# Side-chain replacements in a nanobody against ribonuclease P protein component 4

The target, ribonuclease P protein component 4 from Methanoplanus: MAAKKSSKTAFKKIAMERIDILFKNAGREFSNNPELSNRYVDIARRIAMRQRVRIPTEYKRKFCRNCHSYAVPGENMSVRIHRGKVIYRCSQCGYIRRIPINNGDRK

The starting binder, a nanobody: QVQLQESGGGLVQAGGSLRLSCAASGSIGDNDILDWDRQAPGKQRELVATILSDRFTIYADSVKGRFTISRDNAKNTVYLQMNSLKPEDTAVYYCNALIFRKGGYLDEYWGQGTQVTVSS

Here is the predicted structure of the unmutated complex.
């Protein structure tokens, strides 16, 4: 039964690989099939929740936290800098995220 | 190029059981993602069950404990065992496959759907 322990770790690795593939394909499909991109984000989020793995930070900026649309800056998401924060606004639902610019340690 | 064919739908009394099958014309790999979705009249399509490999399953809350998704790789078939059926389970049930190809590409396929009707 030692293989059972290895199987759980192996399935988390598979889940992470699938999440990566899904986000890459969401990016590839956005221009022609934005609804397909949204479906890929939805599936990736479901995999991450079920397998208790974190979506990598680089992909967390690629979808709206509120409506879960695949987000492309300048297309369906505006990005601007204001008072030391990066401000993201989803064009689909109006959700706004404010993220401090990389300066977490002030000394 | 995968074609999906659902079968096993029909009319059943509340409390009864049905087993849906989804046969694929092409190979489904161990790590491909297979779903059952459903759509009731006047409602949006919703996820019922997902299987990633034969060991990781996800169920909608409304069917958890009553429905079981499984696959038989030798037959290239996905199943949905539906027990303790309720009238609110009445819907067209769709099979979906996400096939992961070399180079990180994926293909998505849908079946035509099969009607499940649960009478009081």

Residues are numbered sequentially along each chain, not by an antibody convention. All structures and binding changes described here were computed, and none was measured.

The site was a helical surface where hydrophobic target residues, including Phe11, Ile21, Leu22, Ile43 and Ile47, lay among arginines 18, 28, 39, 46 and 50. Of the nanobody's three binding loops, CDR1 met target Arg18 and Arg39, CDR2 lay against Phe11 and the stretch from Arg46 to Gln51, and CDR3 reached from Arg18 to Arg28 and across to Arg39 and Tyr40. The binder's framework residues Leu47 and Trp110 rested on target Arg46 and Arg39, respectively.

Each round was compared with the reference, the best design up to that point, beginning with the starting nanobody.

## Round 1: Ile33→Ala, Phe56→Tyr and Gly104→Ala

Predicted affinity decreased following Ile33→Ala, Phe56→Tyr and Gly104→Ala, and the reference was kept. In the reference, Ile33 of CDR1 grazed target Ile43 and Ile47, Phe56 of CDR2 lay against target Phe11 and Gln51, and Gly104 of CDR3 made backbone hydrogen bonds to target Asn25 and Arg28. The variant could not be placed reliably, and the effect of trimming the isoleucine could not be separated from that of the added hydroxyl or methyl group.

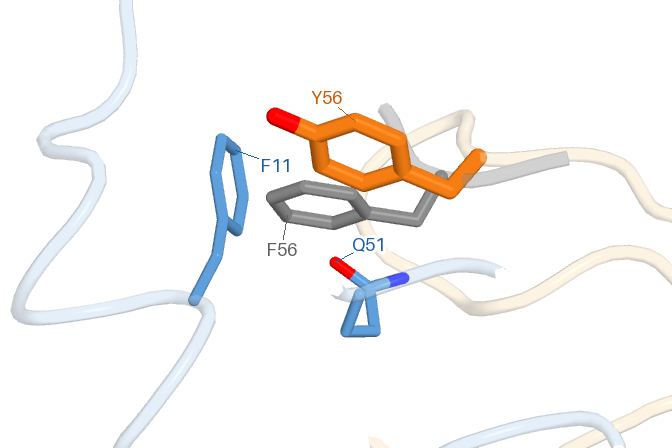
Phe56→Tyr beside target Phe11 and Gln51, with the old side chain gray, the new one orange and target residues blue. In every panel, a dashed line is a polar contact in that particular model; the text goes by what most predictions agree on, which may be fewer bonds.

## Round 2: Thr57→Trp, Leu98→Trp and Gly104→Gln

Together, Thr57→Trp, Leu98→Trp and Gly104→Gln were predicted to disfavor complex formation and were dropped. Thr57 in CDR2 had made a backbone hydrogen bond to target Arg50, while Leu98 in CDR3 lightly touched target Leu22, Tyr40 and Ile43. A bulky tryptophan may have crowded either position, but no dependable structure emerged to show this.

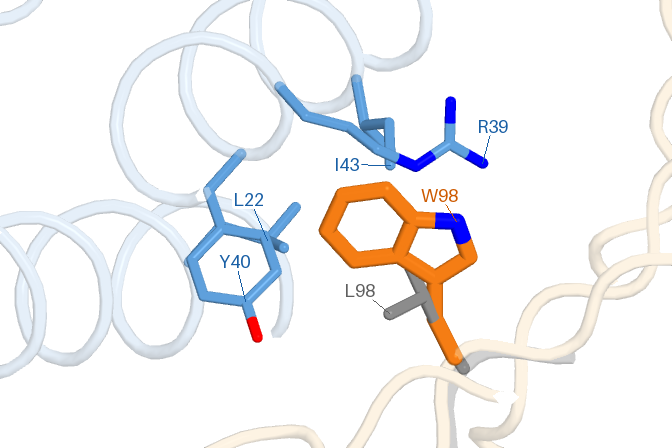
Leu98→Trp, laid onto the reference pose, with target Leu22, Arg39, Tyr40 and Ile43.

## Round 3: Tyr105→Pro, Leu106→Ile and Glu108→Arg

The CDR3 replacements Tyr105→Pro, Leu106→Ile and Glu108→Arg rendered the nanobody a weaker predicted binder, so the reference stood. Tyr105 had leaned on target Arg28, Leu106 had nestled against Ile21, Asn25 and Tyr40, and Glu108 had formed a salt bridge with Arg39. The variant's placement was uncertain. Reversing the charge opposite an arginine was a plausible cost, although proline and the branching of isoleucine could also have distorted the loop.

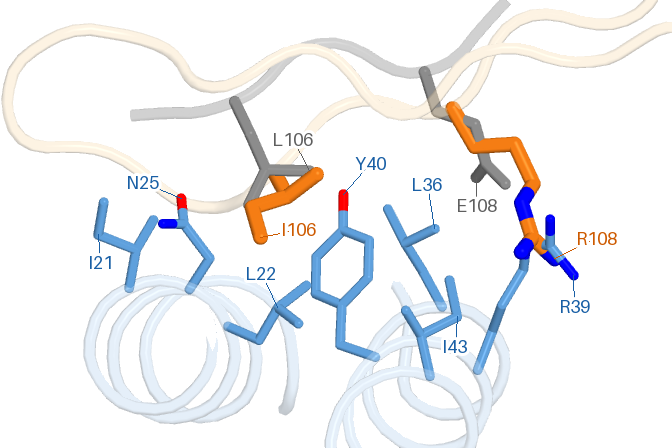
Leu106→Ile and Glu108→Arg, laid onto the reference pose, with target residues including Ile21, Asn25, Arg39 and Tyr40.

## Round 4: Phe56→Ile

The computed verdict on Phe56→Ile was that it made little difference, and phenylalanine was retained. Isoleucine met target Phe11 and Gln51, as the ring had done. This suggested that a sizeable hydrophobic side chain could serve here without being aromatic.

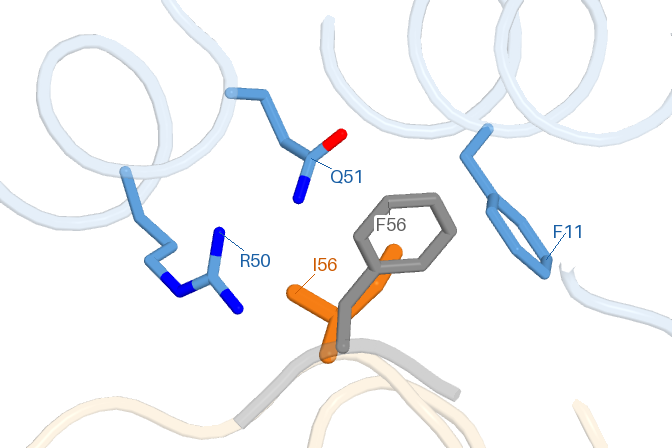
Phe56→Ile with target Phe11, Arg50 and Gln51.

## Round 5: Leu106→Ala

Modelled affinity fell after Leu106→Ala, which was discarded. Leucine had occupied the surface formed by target Ile21, Asn25 and Tyr40. The variant had no well-defined binding mode, and a lone methyl group was probably too short to cover that patch.

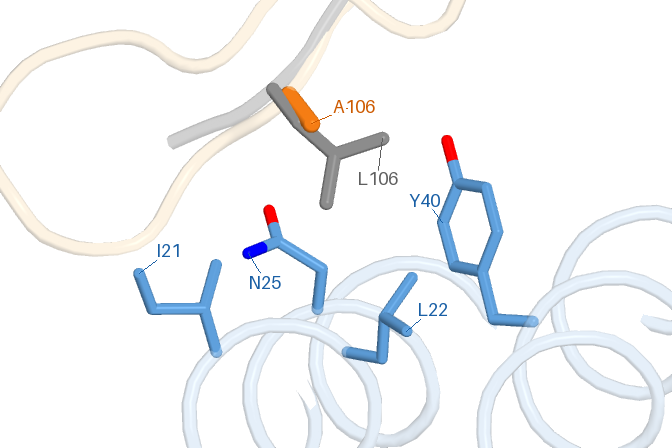
Leu106→Ala, laid onto the reference pose, with target Ile21, Leu22, Asn25 and Tyr40.

## Round 6: Gly104→Gln

Gly104→Gln was predicted to leave complex formation essentially unaffected, so glycine stayed. Glutamine preserved the backbone hydrogen bonds to target Asn25 and Arg28, added hydrogen bonds to Asp20 and Lys24, and lay along Ile21 and Lys24. Such polar contacts may only repay the cost of shedding water and ordering a flexible side chain. The result also pointed to one or both tryptophans as the likelier difficulty in round 2.

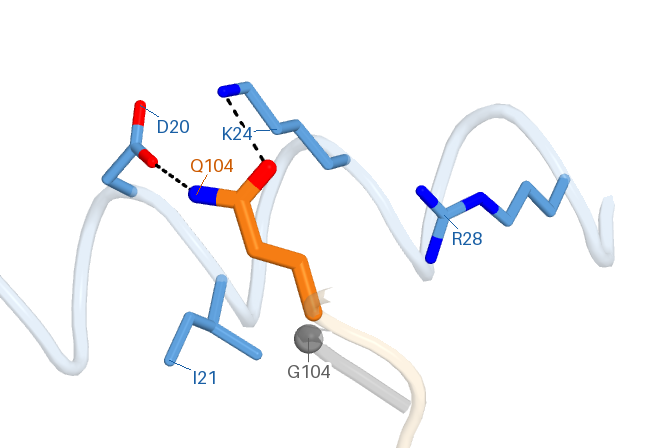
Gly104→Gln with target Asp20, Ile21, Lys24 and Arg28.

## Round 7: Arg55→Tyr

Arg55→Tyr made the nanobody less potent in predicted binding and was not kept. Arg55, in CDR2, had only brushed target Phe11. An aromatic neighbor might seem to suit a phenylalanine, yet no reliable complex resulted. The faint original contact did not explain the loss.

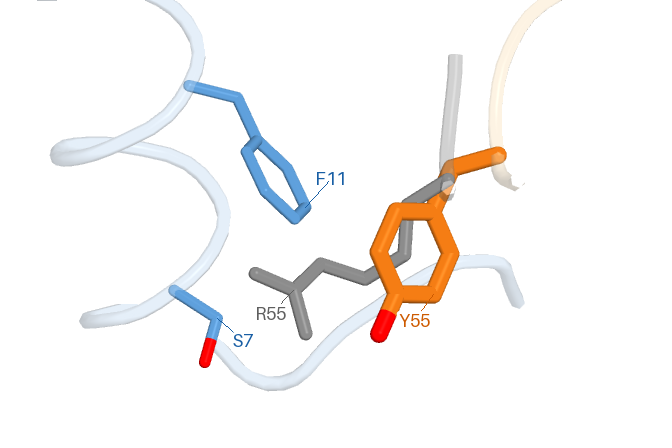
Arg55→Tyr with target Ser7 and Phe11.

## Round 8: Asp32→Gly, Phe100→Pro and Tyr105→Asp

The combination of Asp32→Gly, Phe100→Pro and Tyr105→Asp was computed to be detrimental and was set aside. Asp32 in CDR1 had scarcely reached target Arg18, whereas Phe100 in CDR3 had covered target Arg18 and Ile21, and Tyr105 had met Arg28. The variant could not be positioned with confidence. Either the loss of aromatic surface or the backbone effects of glycine and proline could have contributed.

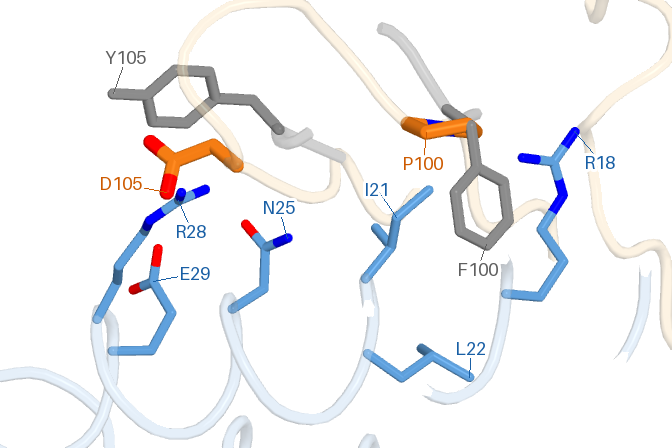
Phe100→Pro and Tyr105→Asp, laid onto the reference pose, with target residues including Arg18, Ile21 and Arg28.

## Round 9: Ile33→Val, Arg55→Tyr and Phe56→Tyr

Expected affinity declined with Ile33→Val, Arg55→Tyr and Phe56→Tyr, leaving the reference unchanged. Valine shortened a side chain that had only just reached target Ile43 and Ile47, and both tyrosines replaced neighbors of target Phe11. No trustworthy arrangement was found. Since Arg55→Tyr had been unfavorable alone, the round said little about the other replacements.

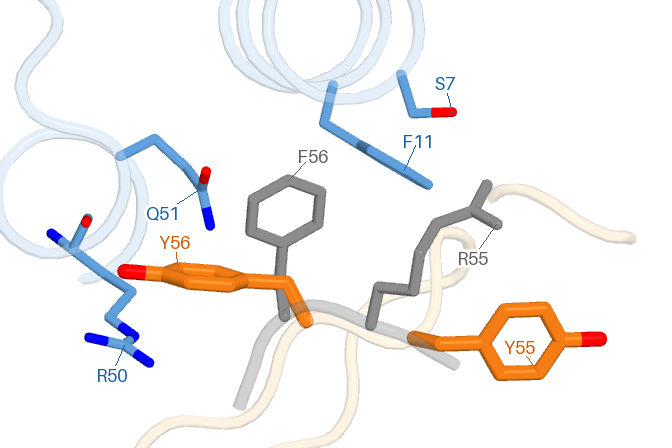
Phe56→Tyr and Arg55→Tyr, laid onto the reference pose, with target Ser7, Phe11, Arg50 and Gln51.

## Round 10: Asn31→Gln, Phe56→Lys and Phe100→Glu

In the model, Asn31→Gln, Phe56→Lys and Phe100→Glu disfavored association, and none was carried forward. Asn31 in CDR1 had rested against target Arg18 and made a backbone hydrogen bond to it. The new geometry was unresolved, but placing charges where phenylalanines had covered target Phe11 and Ile21 probably sacrificed hydrophobic packing.

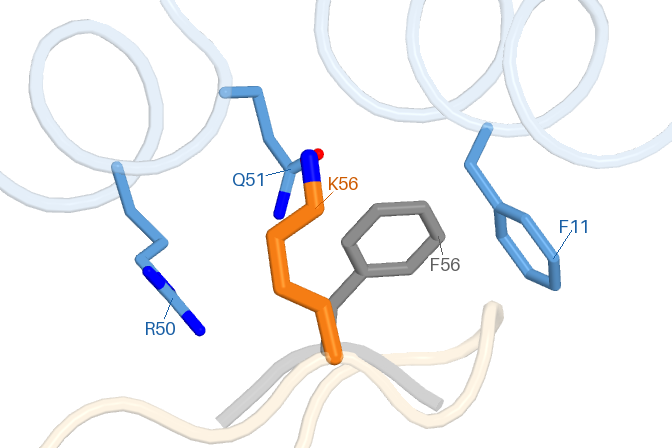
Phe56→Lys, laid onto the reference pose, with target Phe11, Arg50 and Gln51.

## Round 11: Leu52→Lys, Leu98→Lys and Glu108→Trp

Leu52→Lys, Leu98→Lys and Glu108→Trp produced a poorer predicted binder and were rejected. Leu52 in CDR2 had skimmed target Arg18 and Ile47, and Leu98 had bordered the hydrophobic patch around target Ile43. No convincing complex emerged. Adding lysines while removing the acidic partner of target Arg39 may have been ill suited to so positive a surface.

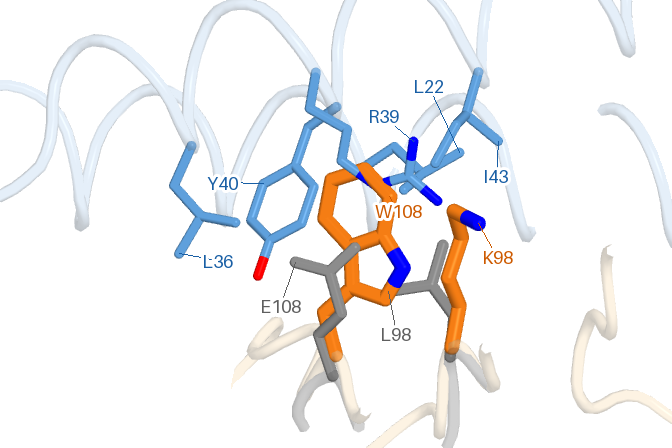
Glu108→Trp and Leu98→Lys, laid onto the reference pose, with target Leu22, Leu36, Arg39, Tyr40 and Ile43.

## Round 12: Leu106→Tyr

The computed verdict on Leu106→Tyr was unfavorable, and leucine remained. Its fit against target Ile21, Asn25 and Tyr40 gave way to an uncertain binding mode. Taken with round 5, this suggested a space of limited size, which alanine underfilled and a long, rigid phenol overfilled.

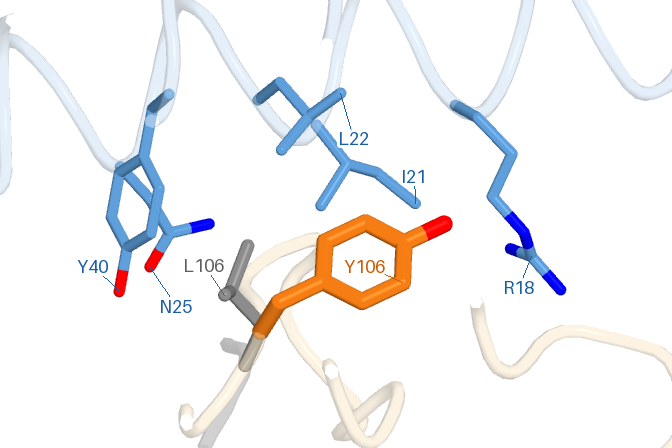
Leu106→Tyr, laid onto the reference pose, with target Arg18, Ile21, Leu22, Asn25 and Tyr40.

## Round 13: Arg55→Phe

Predicted affinity dropped following Arg55→Phe, so the starting design remained the reference. As with tyrosine, exchanging the arginine near target Phe11 for a ring left no dependable pose. The hydroxyl was therefore unlikely to have been the problem in round 7, though the contacts did not reveal why rings fared poorly.

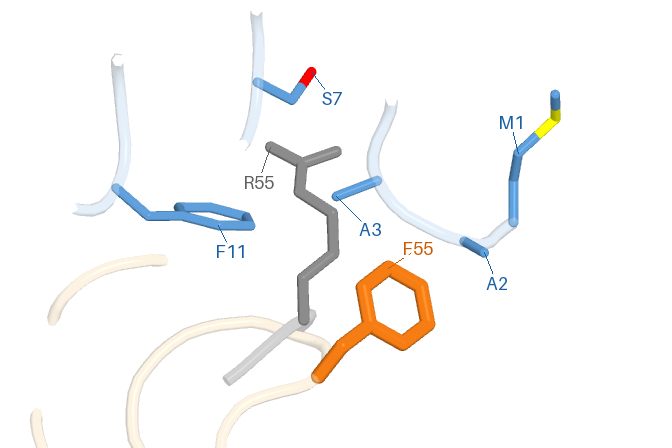
Arg55→Phe with target Met1, Ala2, Ala3, Ser7 and Phe11.

## Round 14: Asp32→Val

Asp32→Val was predicted to favor complex formation strongly, and the variant became the reference. Valine, like aspartate, made only glancing contact with target Arg18, and the changes appeared in its CDR1 neighbors. Asn31 exchanged its backbone hydrogen bond to target Arg18 for a side-chain one, while Ile33 settled against target Arg18 and Ile47.

Removing an acid near an arginine might have seemed costly, but Asp32 had formed no salt bridge with the target. Valine, whose branched side chain restricts the backbone, may instead have helped the loop adopt a better-fitting shape.

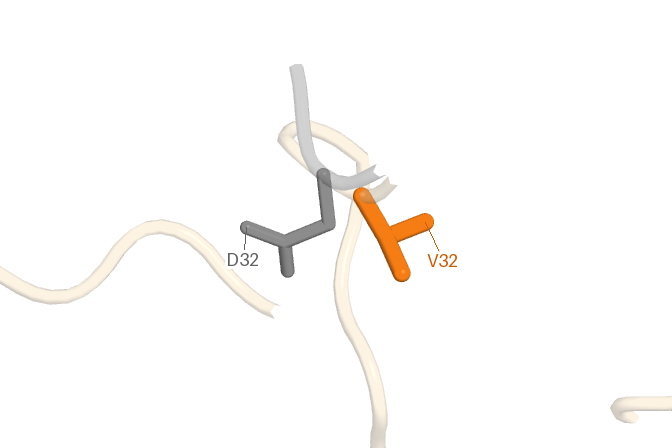
Asp32→Val, with no target residue near enough to be drawn.

## Round 15: Phe100→Leu

Phe100→Leu rendered the nanobody far less potent in modelled binding and was discarded. In the new reference, Phe100 spanned target Arg18, Ile21 and Leu22, whereas leucine held no lasting contact. The binder shifted, with Ile33 leaving target Ile47 and meeting Leu22, and Asn31 and Leu52 losing their hydrogen bonds to target Arg18. The broad, flat ring thus appeared to support the surrounding interface in a way that hydrophobicity alone could not.

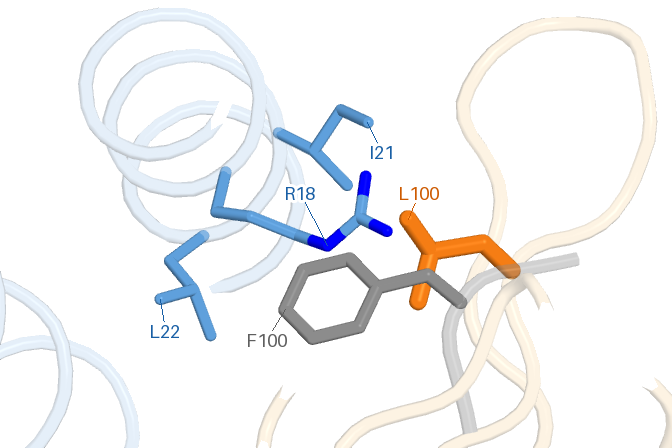
Phe100→Leu with target Arg18, Ile21 and Leu22.

## Round 16: Phe56→Leu, Leu98→Gly and Leu106→Pro

The set Phe56→Leu, Leu98→Gly and Leu106→Pro was computed to be highly detrimental and was dropped. Phe56 had contacted target Phe11, Arg50 and Gln51, Leu98 had rested on Ile43, and Leu106 had covered Ile21, Asn25 and Tyr40. The variant lacked a credible pose. Given the earlier tolerance of isoleucine at position 56, lost packing and altered backbone geometry in CDR3 seemed the likelier causes.

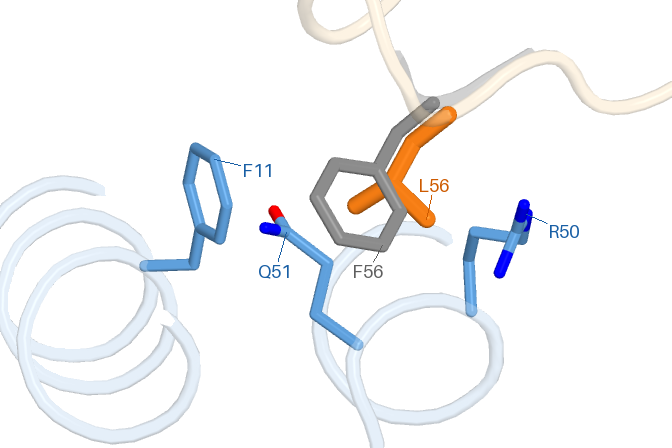
Phe56→Leu, laid onto the reference pose, with target Phe11, Arg50 and Gln51.

## Round 17: Arg55→Met, Ile58→Tyr and Tyr105→Arg

Predicted affinity increased with Arg55→Met, Ile58→Tyr and Tyr105→Arg, and all three joined Val32 in the reference. In CDR2, Tyr58 kept the isoleucine's contacts with target Arg46 and Arg50 and also reached Met49. Neither Met55 nor Arg105 engaged the target steadily, although their predecessors had lain against Phe11 and Arg28, respectively. Binder Leu52 gained contact with target Arg46 and lost it with Gln51, and binder Ile33 withdrew from Arg18.

A tyrosine ring is well suited to lying along arginine and methionine side chains, which offered a plausible explanation. However, none of these replacements was tested alone, so the gain belonged to the set.

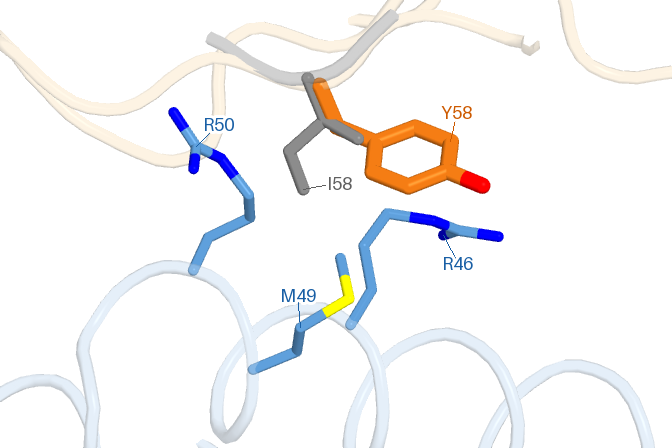
Ile58→Tyr with target Arg46, Met49 and Arg50.

## Round 18: Asn31→Tyr, Asp35→Glu and Phe56→Thr

Asn31→Tyr, Asp35→Glu and Phe56→Thr were predicted to disfavor the complex heavily, and the reference was kept. Asn31 had hydrogen-bonded to target Arg18, but in the shifted pose Tyr31 lay against Arg39. Asp35 of CDR1, paired with target Arg39 in the starting design, had no stable partner in the reference, while Glu35 formed a salt bridge with Arg18. Thr56 met target Asn25 in place of Phe11, Arg50 and Gln51, and binder Leu52 lost its hold on Arg18, Arg46 and Ile47. The new salt bridge apparently could not compensate for this displacement.

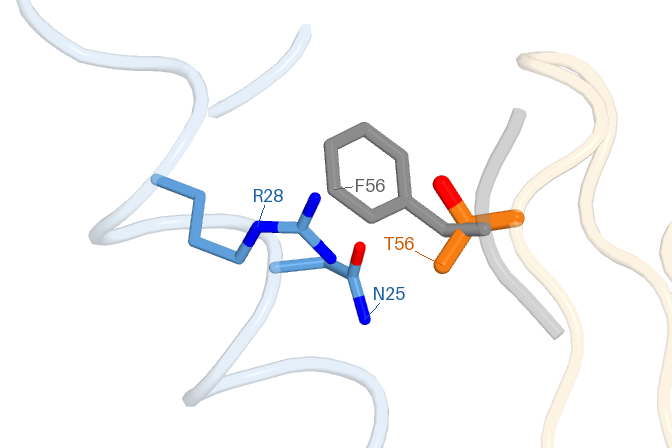
Phe56→Thr, with the old binder laid onto the new pose, beside target Asn25 and Arg28.

## Round 19: Asp30→Asn, Val32→Ile and Gly104→Gln

Asp30→Asn, Val32→Ile and Gly104→Gln made the nanobody a far weaker predicted binder and were not adopted. In CDR1, Asp30 had grazed target Arg18 and Val32 had made a backbone hydrogen bond to it. The variant took a different pose, in which neither successor held a steady contact. Gln104 merely brushed target Arg46, without the glycine's backbone bond to Asn25. Its neutrality in round 6 cast suspicion on the CDR1 replacements, although that test had used an earlier reference.

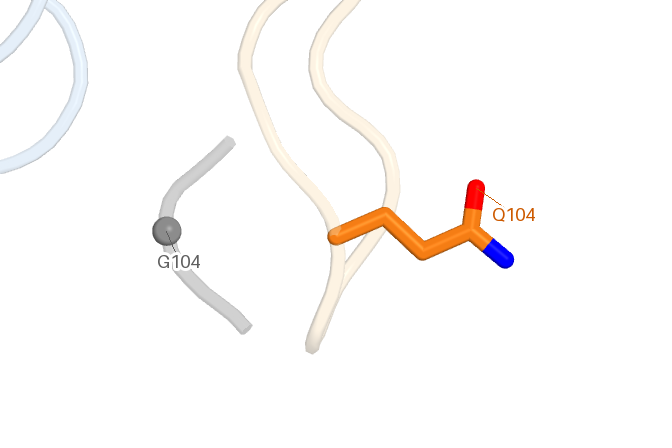
Gly104→Gln, with the old binder laid onto the new pose and no target residue near enough to be drawn.

## The resulting design: Asp32→Val, Arg55→Met, Ile58→Tyr and Tyr105→Arg

The best design overall was that of round 17: QVQLQESGGGLVQAGGSLRLSCAASGSIGDNVILDWDRQAPGKQRELVATILSDMFTYYADSVKGRFTISRDNAKNTVYLQMNSLKPEDTAVYYCNALIFRKGGRLDEYWGQGTQVTVSS

It was predicted to bind far better than the starting nanobody, and its interface was modelled with confidence.

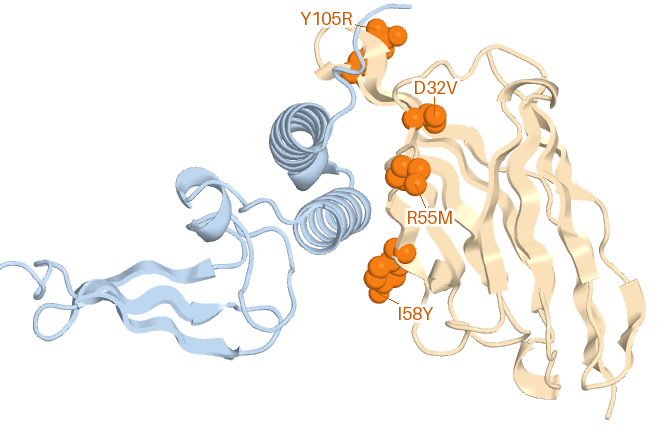
The whole final complex, with the target pale blue, the binder pale orange and the side chains that differ from the start as orange spheres.

## What this target wants from a binder

The predictions favored well-fitted hydrophobic side chains, despite the site's many arginines. The clearest preferences lay in CDR3: phenylalanine at position 100, over target Arg18, Ile21 and Leu22, and leucine at 106, against Ile21, Asn25 and Tyr40. In CDR2, position 56 accepted phenylalanine or isoleucine beside target Phe11, while Leu52 and Tyr58 covered the helix around Arg46 and Arg50, the tyrosine being supported only as part of a combination. In CDR1, valine was strongly preferred to aspartate at 32, probably through an effect on loop shape.

Polar contacts framed this packing. Binder Asn31, Val32 and Leu52 hydrogen-bonded to target Arg18, Thr57 to Arg50 and Gly104 to Asn25, mostly through backbone atoms, and Glu108 supplied an acidic partner for Arg39.

The predictions argued against leucine at binder position 100, alanine or tyrosine at 106, and phenylalanine or tyrosine at 55. Less directly, combined replacements cautioned against proline in CDR3, charges at the hydrophobic positions and loss of the acid at 108. Extra hydrogen bonds from position 104 brought no predicted gain, and every variant seen to shift or change the pose was predicted to bind far less well.